# Refining a nanobody against a HigA2-like protein

The target was a HigA2-like helix-turn-helix domain-containing protein from unclassified Betaproteobacteria.

Target sequence, possibly one domain of the protein: MAAKPPSSRLRALLRARITRRIDELHLNRADAAEELGFTASQLTRLRADEDIFSLDRLVEAASAIGLAVRMTATRPYG

Starting nanobody (VHH) sequence: DVQLVESGGGLVQPGGSLRLSCAASGRTVSSYAMGWFRQAPGKEREFVVAISRNGITRDAVSLEGRFTISRDNAKNTVYLQINSLRPEDTAVYYCASATRGGGAGIGLPGKYAYWGQGTLVTVSS

Modelled complex:
Amino acid sequence: MAAKPPSSRLRALLRARITRRIDELHLNRADAAEELGFTASQLTRLRADEDIFSLDRLVEAASAIGLAVRMTATRPYG
Amino acid sequence: DVQLVESGGGLVQPGGSLRLSCAASGRTVSSYAMGWFRQAPGKEREFVVAISRNGITRDAVSLEGRFTISRDNAKNTVYLQINSLRPEDTAVYYCASATRGGGAGIGLPGKYAYWGQGTLVTVSS
Repeated sequence: MAAKPPSSRLRALLRARITRRIDELHLNRADAAEELGFTASQLTRLRADEDIFSLDRLVEAASAIGLAVRMTATRPYG
Repeated sequence: DVQLVESGGGLVQPGGSLRLSCAASGRTVSSYAMGWFRQAPGKEREFVVAISRNGITRDAVSLEGRFTISRDNAKNTVYLQINSLRPEDTAVYYCASATRGGGAGIGLPGKYAYWGQGTLVTVSS
């Protein structure tokens, strides 16, 4: 099993949340792509859960559609 | 000839509220992302709040939701509602119009092609 990039889980969570936010906003495809700053192809690949976006790109896209992204780091067991 | 004219600034008491207006001409406010920025003396211009063409709003998290943007398409005007005013809100407030309608990069001054001359808000101690 190949090691995943360190941000792989975070990027997957952001892809899912962005997709859900687009649905919540009832944006058609053209408007969604415009709001995110994505091409039509990039929007299709986002909705297909493809791992082609950097963490920085996903954080900016989330912010563009009104999501506040917060990250915490905690020590295990307390 | 795109012009943005802010108004409504002045001297206010801490804890008070103020509504700023930005009347636009030469472009339709509902077709572009519109934003408010501010600049206190000796500080860099900072993002306050913006609204995309589709009505999606974004504010600076550090401002704790005290700033709200709205627009009146019939009057071709955007507004900034400022609540719970604090002395650190003292600044010149600028209205800006983006080159595009979407929300990507809406917090960055470089995305904005047109700027108003600004209106001064002073919060007394």

All structures and binding effects described here were inferred by computation, not measured. Residues are numbered sequentially along each chain, not by an antibody scheme.

The site was mostly helical, combining the target's acidic Asp31, Glu34, Glu35 and Glu60 with its hydrophobic Leu25, Leu27 and Ile65. The starting nanobody, which served as the first working design, engaged it mainly through CDR2 side chains and the CDR3 backbone.

## 1. Ser52→Gly and Arg58→Leu

In CDR2, Ser52 hydrogen-bonded to target Glu35, while Arg58 formed a salt bridge with target Glu60 and rested against Ser63. Replacing both brought a large predicted loss, with no reliable binding pose. Removing polar partners of the acidic site probably mattered, though the two effects could not be separated.

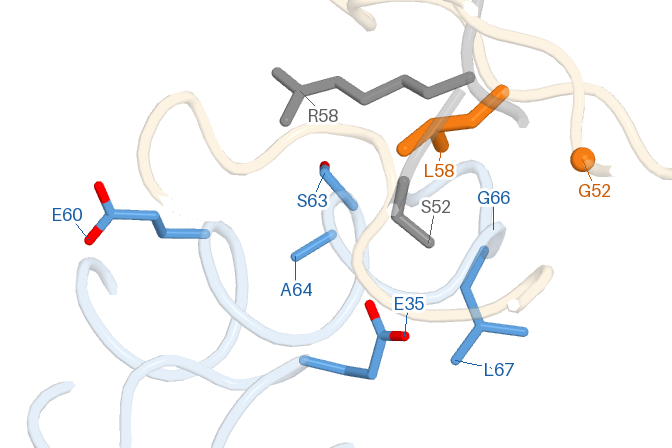
Ser52→Gly and Arg58→Leu, with old side chains gray, new ones orange and target residues, including Glu35, Glu60 and Ser63, blue. Dashes in these pictures mark polar contacts in a single prediction; the description keeps to bonds found in a majority of the models.

## 2. Ile106→Val

Ile106, in CDR3, had no stable contact with the target. Shortening it was predicted to boost binding, and this variant became the working design. Valine made no stable contact either, so the contacts did not explain the gain.

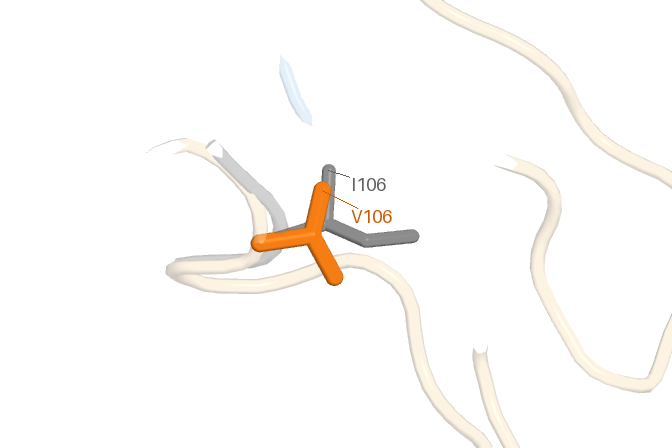
Ile106→Val, with no target residue near enough to show.

## 3. Arg53→Tyr and Thr99→Val

Arg53 in CDR2 formed salt bridges with target Asp31 and Glu34, whereas Thr99 in CDR3 had no regular partner. The modelled interface deteriorated sharply, leaving no dependable pose. Losing a positive charge beside these acids may have contributed, as may a change in CDR3 shape.

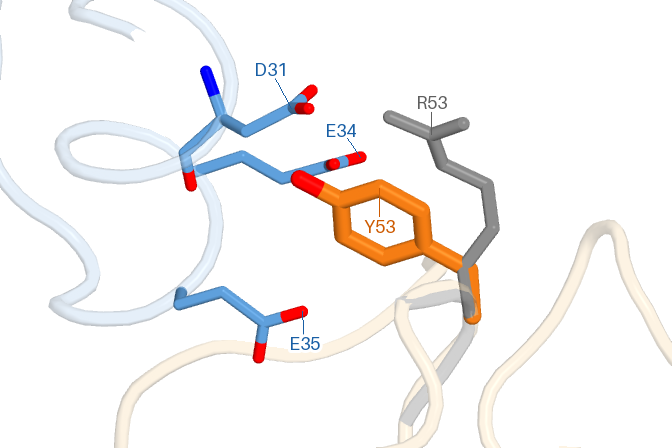
Arg53→Tyr overlaid on the earlier pose, beside target Asp31, Glu34 and Glu35.

## 4. Asn54→Lys and Gly101→Arg

Asn54 in CDR2 lay against target Leu27, Asp31 and Glu35, hydrogen-bonding to the last. Gly101 in CDR3 only grazed target Glu34 and Glu35. Predicted binding was essentially unchanged, and neither substitution was kept. Lys54 formed a salt bridge with Asp31 and Arg101 leaned on Glu34, perhaps just offsetting the lost asparagine contacts.

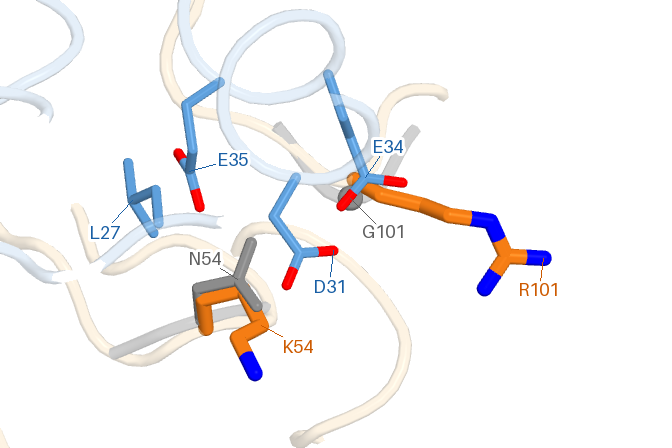
Asn54→Lys and Gly101→Arg near target Leu27, Asp31, Glu34 and Glu35.

## 5. Asn54→Lys

This variant replaced only Asn54, the neighbour of target Leu27, Asp31 and Glu35. The prediction was again neutral, so the working design stayed as it was. Lysine gained the Asp31 salt bridge but gave up the Leu27 contact and the side-chain hydrogen bond to Glu35, apparently an even trade.

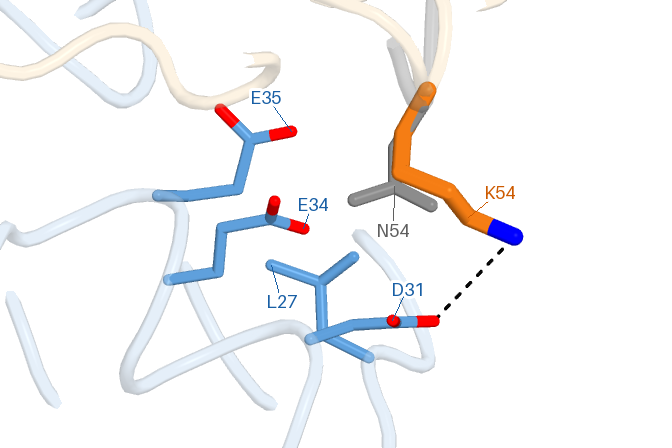
Asn54→Lys beside target Leu27, Asp31, Glu34 and Glu35.

## 6. Ile56→Val

Ile56 in CDR2 nestled among target Leu25, Leu27, Glu35 and Ile65. Valine was expected to hurt binding and was dropped. One carbon smaller, it no longer reached Leu27, suggesting that this hydrophobic patch needed to be well filled.

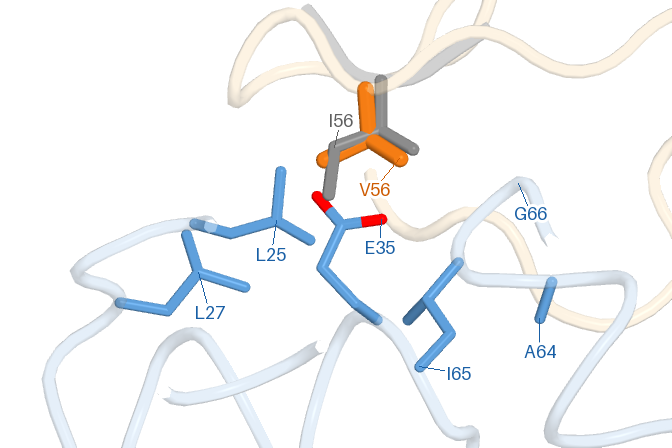
Ile56→Val among target Leu25, Leu27, Glu35 and Ile65.

## 7. Arg53→Tyr and Asn54→Lys

Arg53 paired with target Asp31 and Glu34, and Asn54 touched target Leu27, Asp31 and Glu35. With both replaced, the modelled interface improved, and the pair was carried forward.

Tyr53 hydrogen-bonded to Asp31 and lay against Glu34 and Glu35, while Lys54 formed a salt bridge with Asp31. CDR3 also engaged target Glu34, through an Arg100 salt bridge and backbone hydrogen bonds from Gly101 and Gly102. Lysine alone had been neutral, and tyrosine had fared badly alongside Val99. Plausibly, Lys54 took over the charge pairing, freeing position 53 for an aromatic ring.

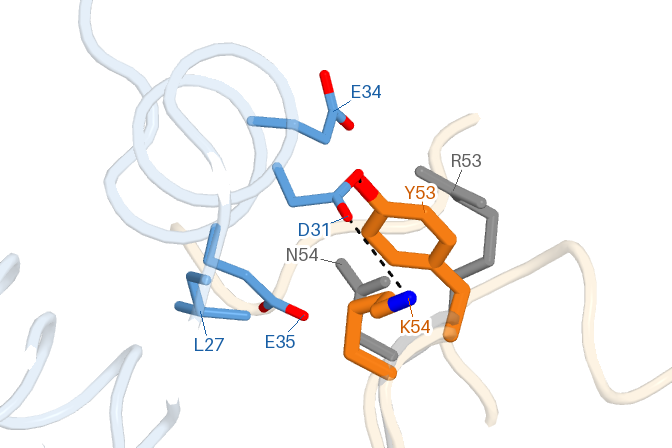
Arg53→Tyr and Asn54→Lys facing target Leu27, Asp31, Glu34 and Glu35.

## 8. Ile56→Ala

In the new working design, Ile56 touched target Leu25, Glu35 and Ile65. By the model, the alanine variant was far less likely to bind. No convincing pose emerged, probably because a methyl group covered too little of the hydrophobic patch.

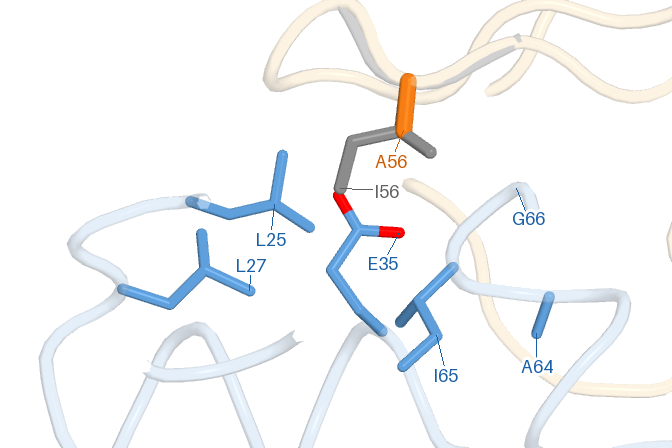
Ile56→Ala overlaid on the earlier pose, near target Leu25, Leu27, Glu35 and Ile65.

## 9. Ile56→Tyr and Gly102→Asn

Ile56 occupied the hydrophobic patch, and the backbone of Gly102 hydrogen-bonded to target Glu34. These substitutions were predicted to diminish binding greatly, and the nanobody could not be placed reliably. Tyrosine may have been too bulky, or asparagine may have restricted a turn that relied on glycine's flexibility.

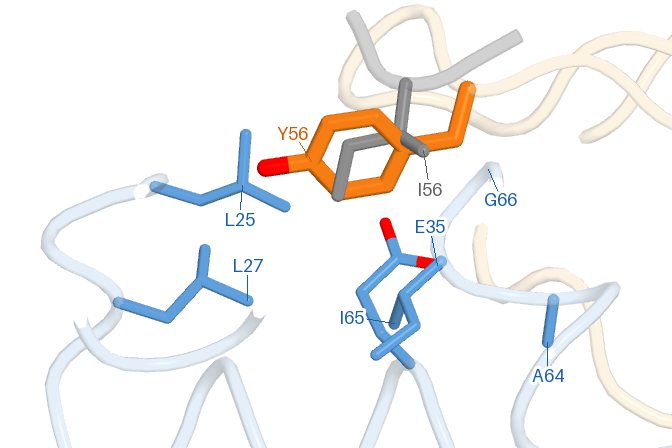
Ile56→Tyr beside target Leu25, Leu27, Glu35 and Ile65.

## 10. Tyr53→Glu and Gly101→Arg

Tyr53 contacted target Asp31, Glu34 and Glu35, and the Gly101 backbone bonded to Glu34. The result was a large predicted loss, without a credible pose. Repulsion between Glu53 and the target's acids was the likelier cause, since Arg101 had been tolerated in variant 4.

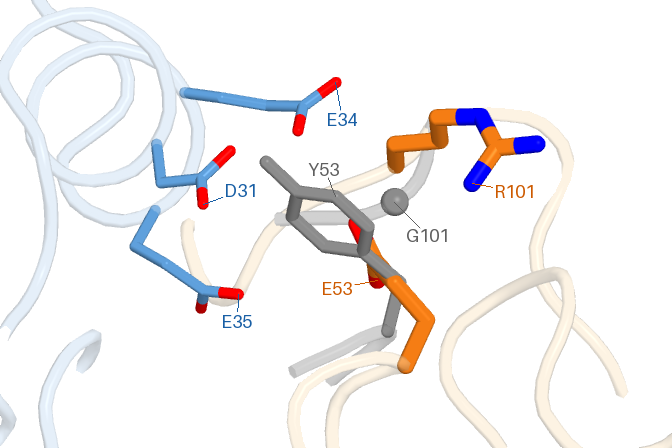
Tyr53→Glu and Gly101→Arg near target Asp31, Glu34 and Glu35.

## 11. Ser52→Phe

The small Ser52 side chain hydrogen-bonded to target Glu35. Phenylalanine was expected to hurt badly, and it yielded no trustworthy complex. Its ring could not supply that bond and probably crowded the interface.

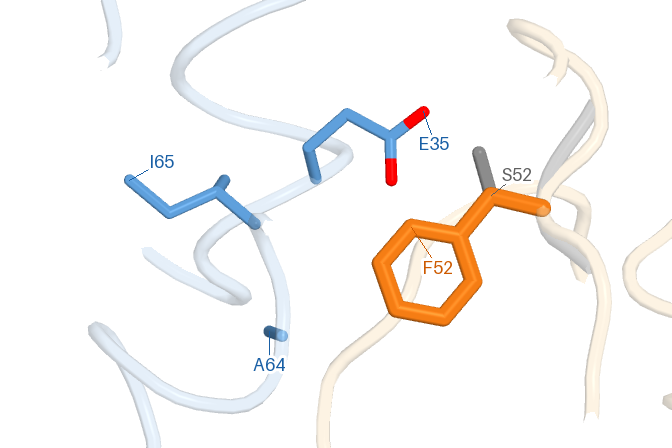
Ser52→Phe overlaid on the earlier pose, beside target Glu35, Ala64 and Ile65.

## 12. Gly101→Arg and Gly107→Ser

Within CDR3, Gly101 bonded to target Glu34 through its backbone, while Gly107 had no lasting target contact. The pair produced a predicted gain and entered the working design.

Arg101 kept the backbone bond and also rested against Glu34, whereas Ser107 found no steady partner. In CDR2, Tyr53 settled against target Asp31, and Ile56 reached target Leu27 again. Extra positive charge plausibly suited the acidic surface, but serine may also have shaped the loop.

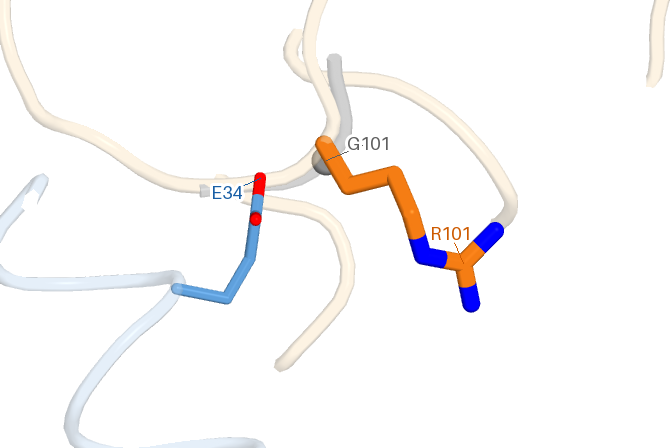
Gly101→Arg next to target Glu34.

## 13. Arg58→Glu and Gly103→Glu

Arg58 paired with target Glu60 and touched Ser63, and the backbone of CDR3's Gly103 bonded to target Glu35. The modelled interface deteriorated severely, with no reliable pose remaining. Both substitutions put negative charge near target glutamates, so either could have caused repulsion.

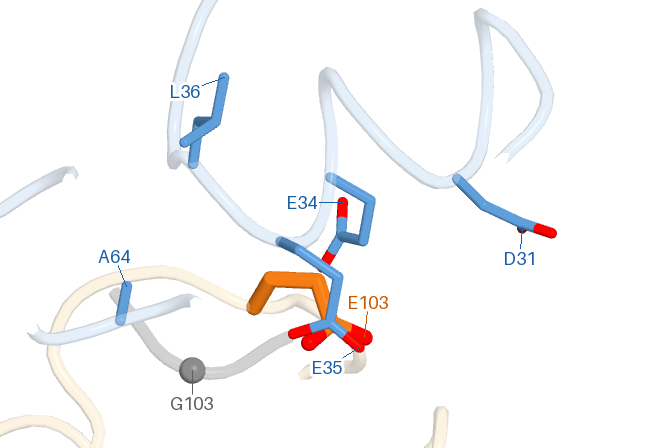
Gly103→Glu overlaid on the earlier pose, near target Glu34, Glu35, Leu36 and Ala64.

## 14. Tyr53→Phe and Gly105→Asp

Tyr53 hydrogen-bonded to target Asp31, and the backbone of CDR3's Gly105 to target Glu60. Predicted binding held level, and the variant was not adopted. Phe53 lost the hydrogen bond but kept the ring's contacts, hinting that the hydroxyl was dispensable. Asp105 preserved the backbone bond despite bringing a like charge near Glu60. New backbone bonds from Lys54 and Gly103 to target Glu35 may have compensated, although Ile56 lost touch with target Leu27.

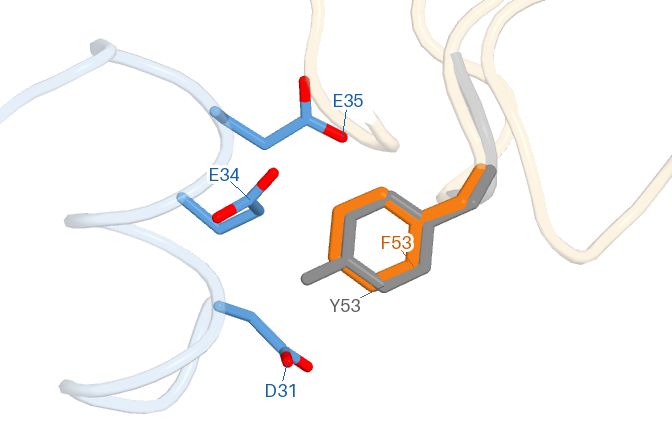
Tyr53→Phe beside target Asp31, Glu34 and Glu35.

## 15. Ile56→Asn

Ile56 sat against target Leu25, Leu27, Glu35 and Ile65. Asparagine was predicted to diminish binding steeply, and no dependable pose was found. Being similar in size but polar, it was probably a poor match for the hydrophobic patch.

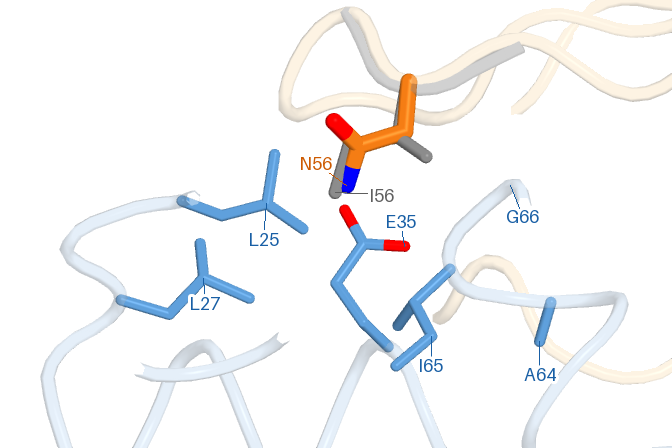
Ile56→Asn overlaid on the earlier pose, among target Leu25, Leu27, Glu35 and Ile65.

## 16. Arg58→Asn and Arg100→Phe

Arg58 engaged target Glu60 and Ser63, while Arg100 by now only brushed target Glu34. The model rated this variant less likely to bind, and it was set aside.

Asn58 hydrogen-bonded to the Ser63 backbone but could not replace the Glu60 salt bridge, and Phe100 made no stable contact. Arg101 gained a salt bridge with Glu34, while it and Gly102 lost their backbone bonds there. Removing positive charges from an interface with an acidic target probably contributed.

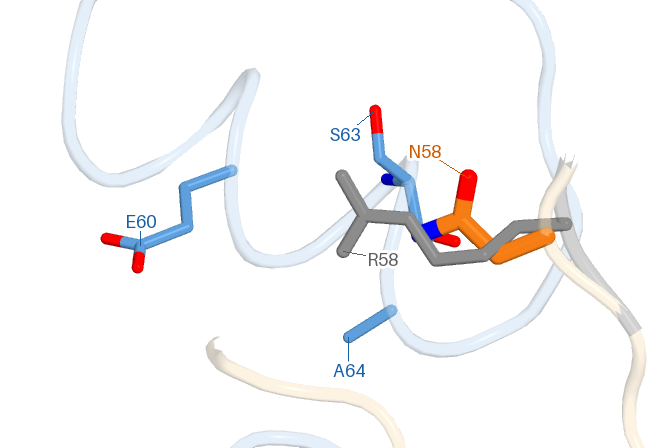
Arg58→Asn near target Glu60, Ser63 and Ala64.

## 17. Gly103→Asp

Gly103 met target Glu35 through a backbone hydrogen bond. Aspartate alone caused a large predicted loss, leaving no credible pose. Its carboxylate may have been repelled by target Glu34 and Glu35.

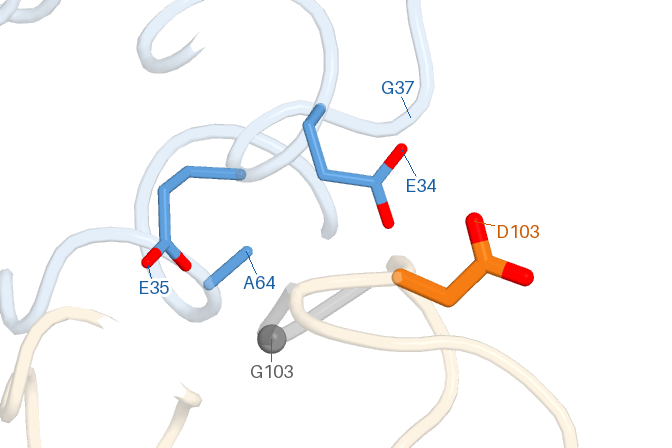
Gly103→Asp overlaid on the earlier pose, beside target Glu34, Glu35, Gly37 and Ala64.

## 18. Gly103→Asn and Gly105→Tyr

These glycines made backbone hydrogen bonds to target Glu35 and Glu60, respectively. The substitutions were expected to help, and both were kept.

The backbone bonds survived, and the side chains added contacts. Asn103 touched target Ala64 and hydrogen-bonded to its backbone. Tyr105 lay against target Arg57 and Glu60, hydrogen-bonding to Arg57. These additions apparently outweighed Lys54's lost contact with target Glu35, though neither substitution was tested alone. The tolerance for asparagine suggested that charge, more than size, had counted against Asp103.

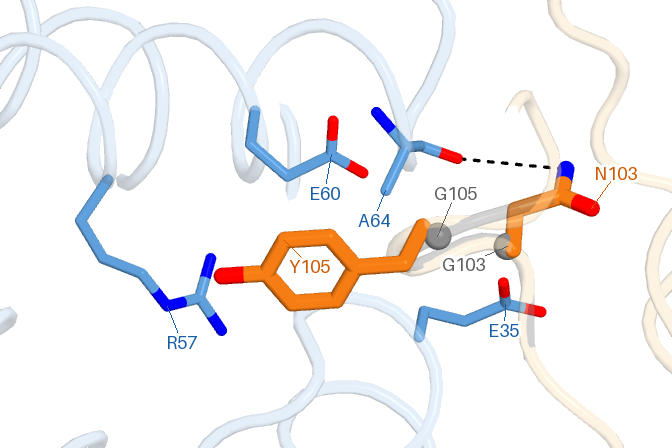
Gly103→Asn and Gly105→Tyr with target Glu35, Arg57, Glu60 and Ala64.

## The final design

Variant 18 was the best overall, with this sequence: DVQLVESGGGLVQPGGSLRLSCAASGRTVSSYAMGWFRQAPGKEREFVVAISYKGITRDAVSLEGRFTISRDNAKNTVYLQINSLRPEDTAVYYCASATRRGNAYVSLPGKYAYWGQGTLVTVSS

It carried Arg53→Tyr, Asn54→Lys, Gly101→Arg, Gly103→Asn, Gly105→Tyr, Ile106→Val and Gly107→Ser. Together they gave a large predicted gain over the start and a confidently modelled interface.

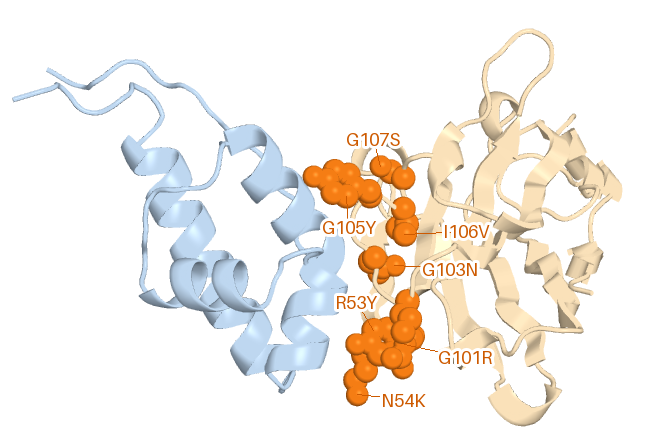
The final complex, with the target pale blue, the nanobody pale orange and substituted side chains as orange spheres.

## What the predictions favored

In CDR2, the predictions favored a small hydrogen-bonding serine at 52, an aromatic ring at 53 paired with lysine at 54, and arginine at 58 opposite target Glu60. Isoleucine at 56 suited the hydrophobic patch best, and every variant that replaced it fared worse.

In CDR3, they favored preserving backbone hydrogen bonds from positions 101 to 105 to target Glu34, Glu35 and Glu60. The best design supplemented these with arginines at 100 and 101, neutral asparagine at 103 and tyrosine at 105.

The predictions argued against bulk at 52, smaller or polar residues at 56, and acids at 103 and probably at 53 and 58. Charge effects appeared to be local, since a variant with aspartate at 105 was tolerated despite the acidic site.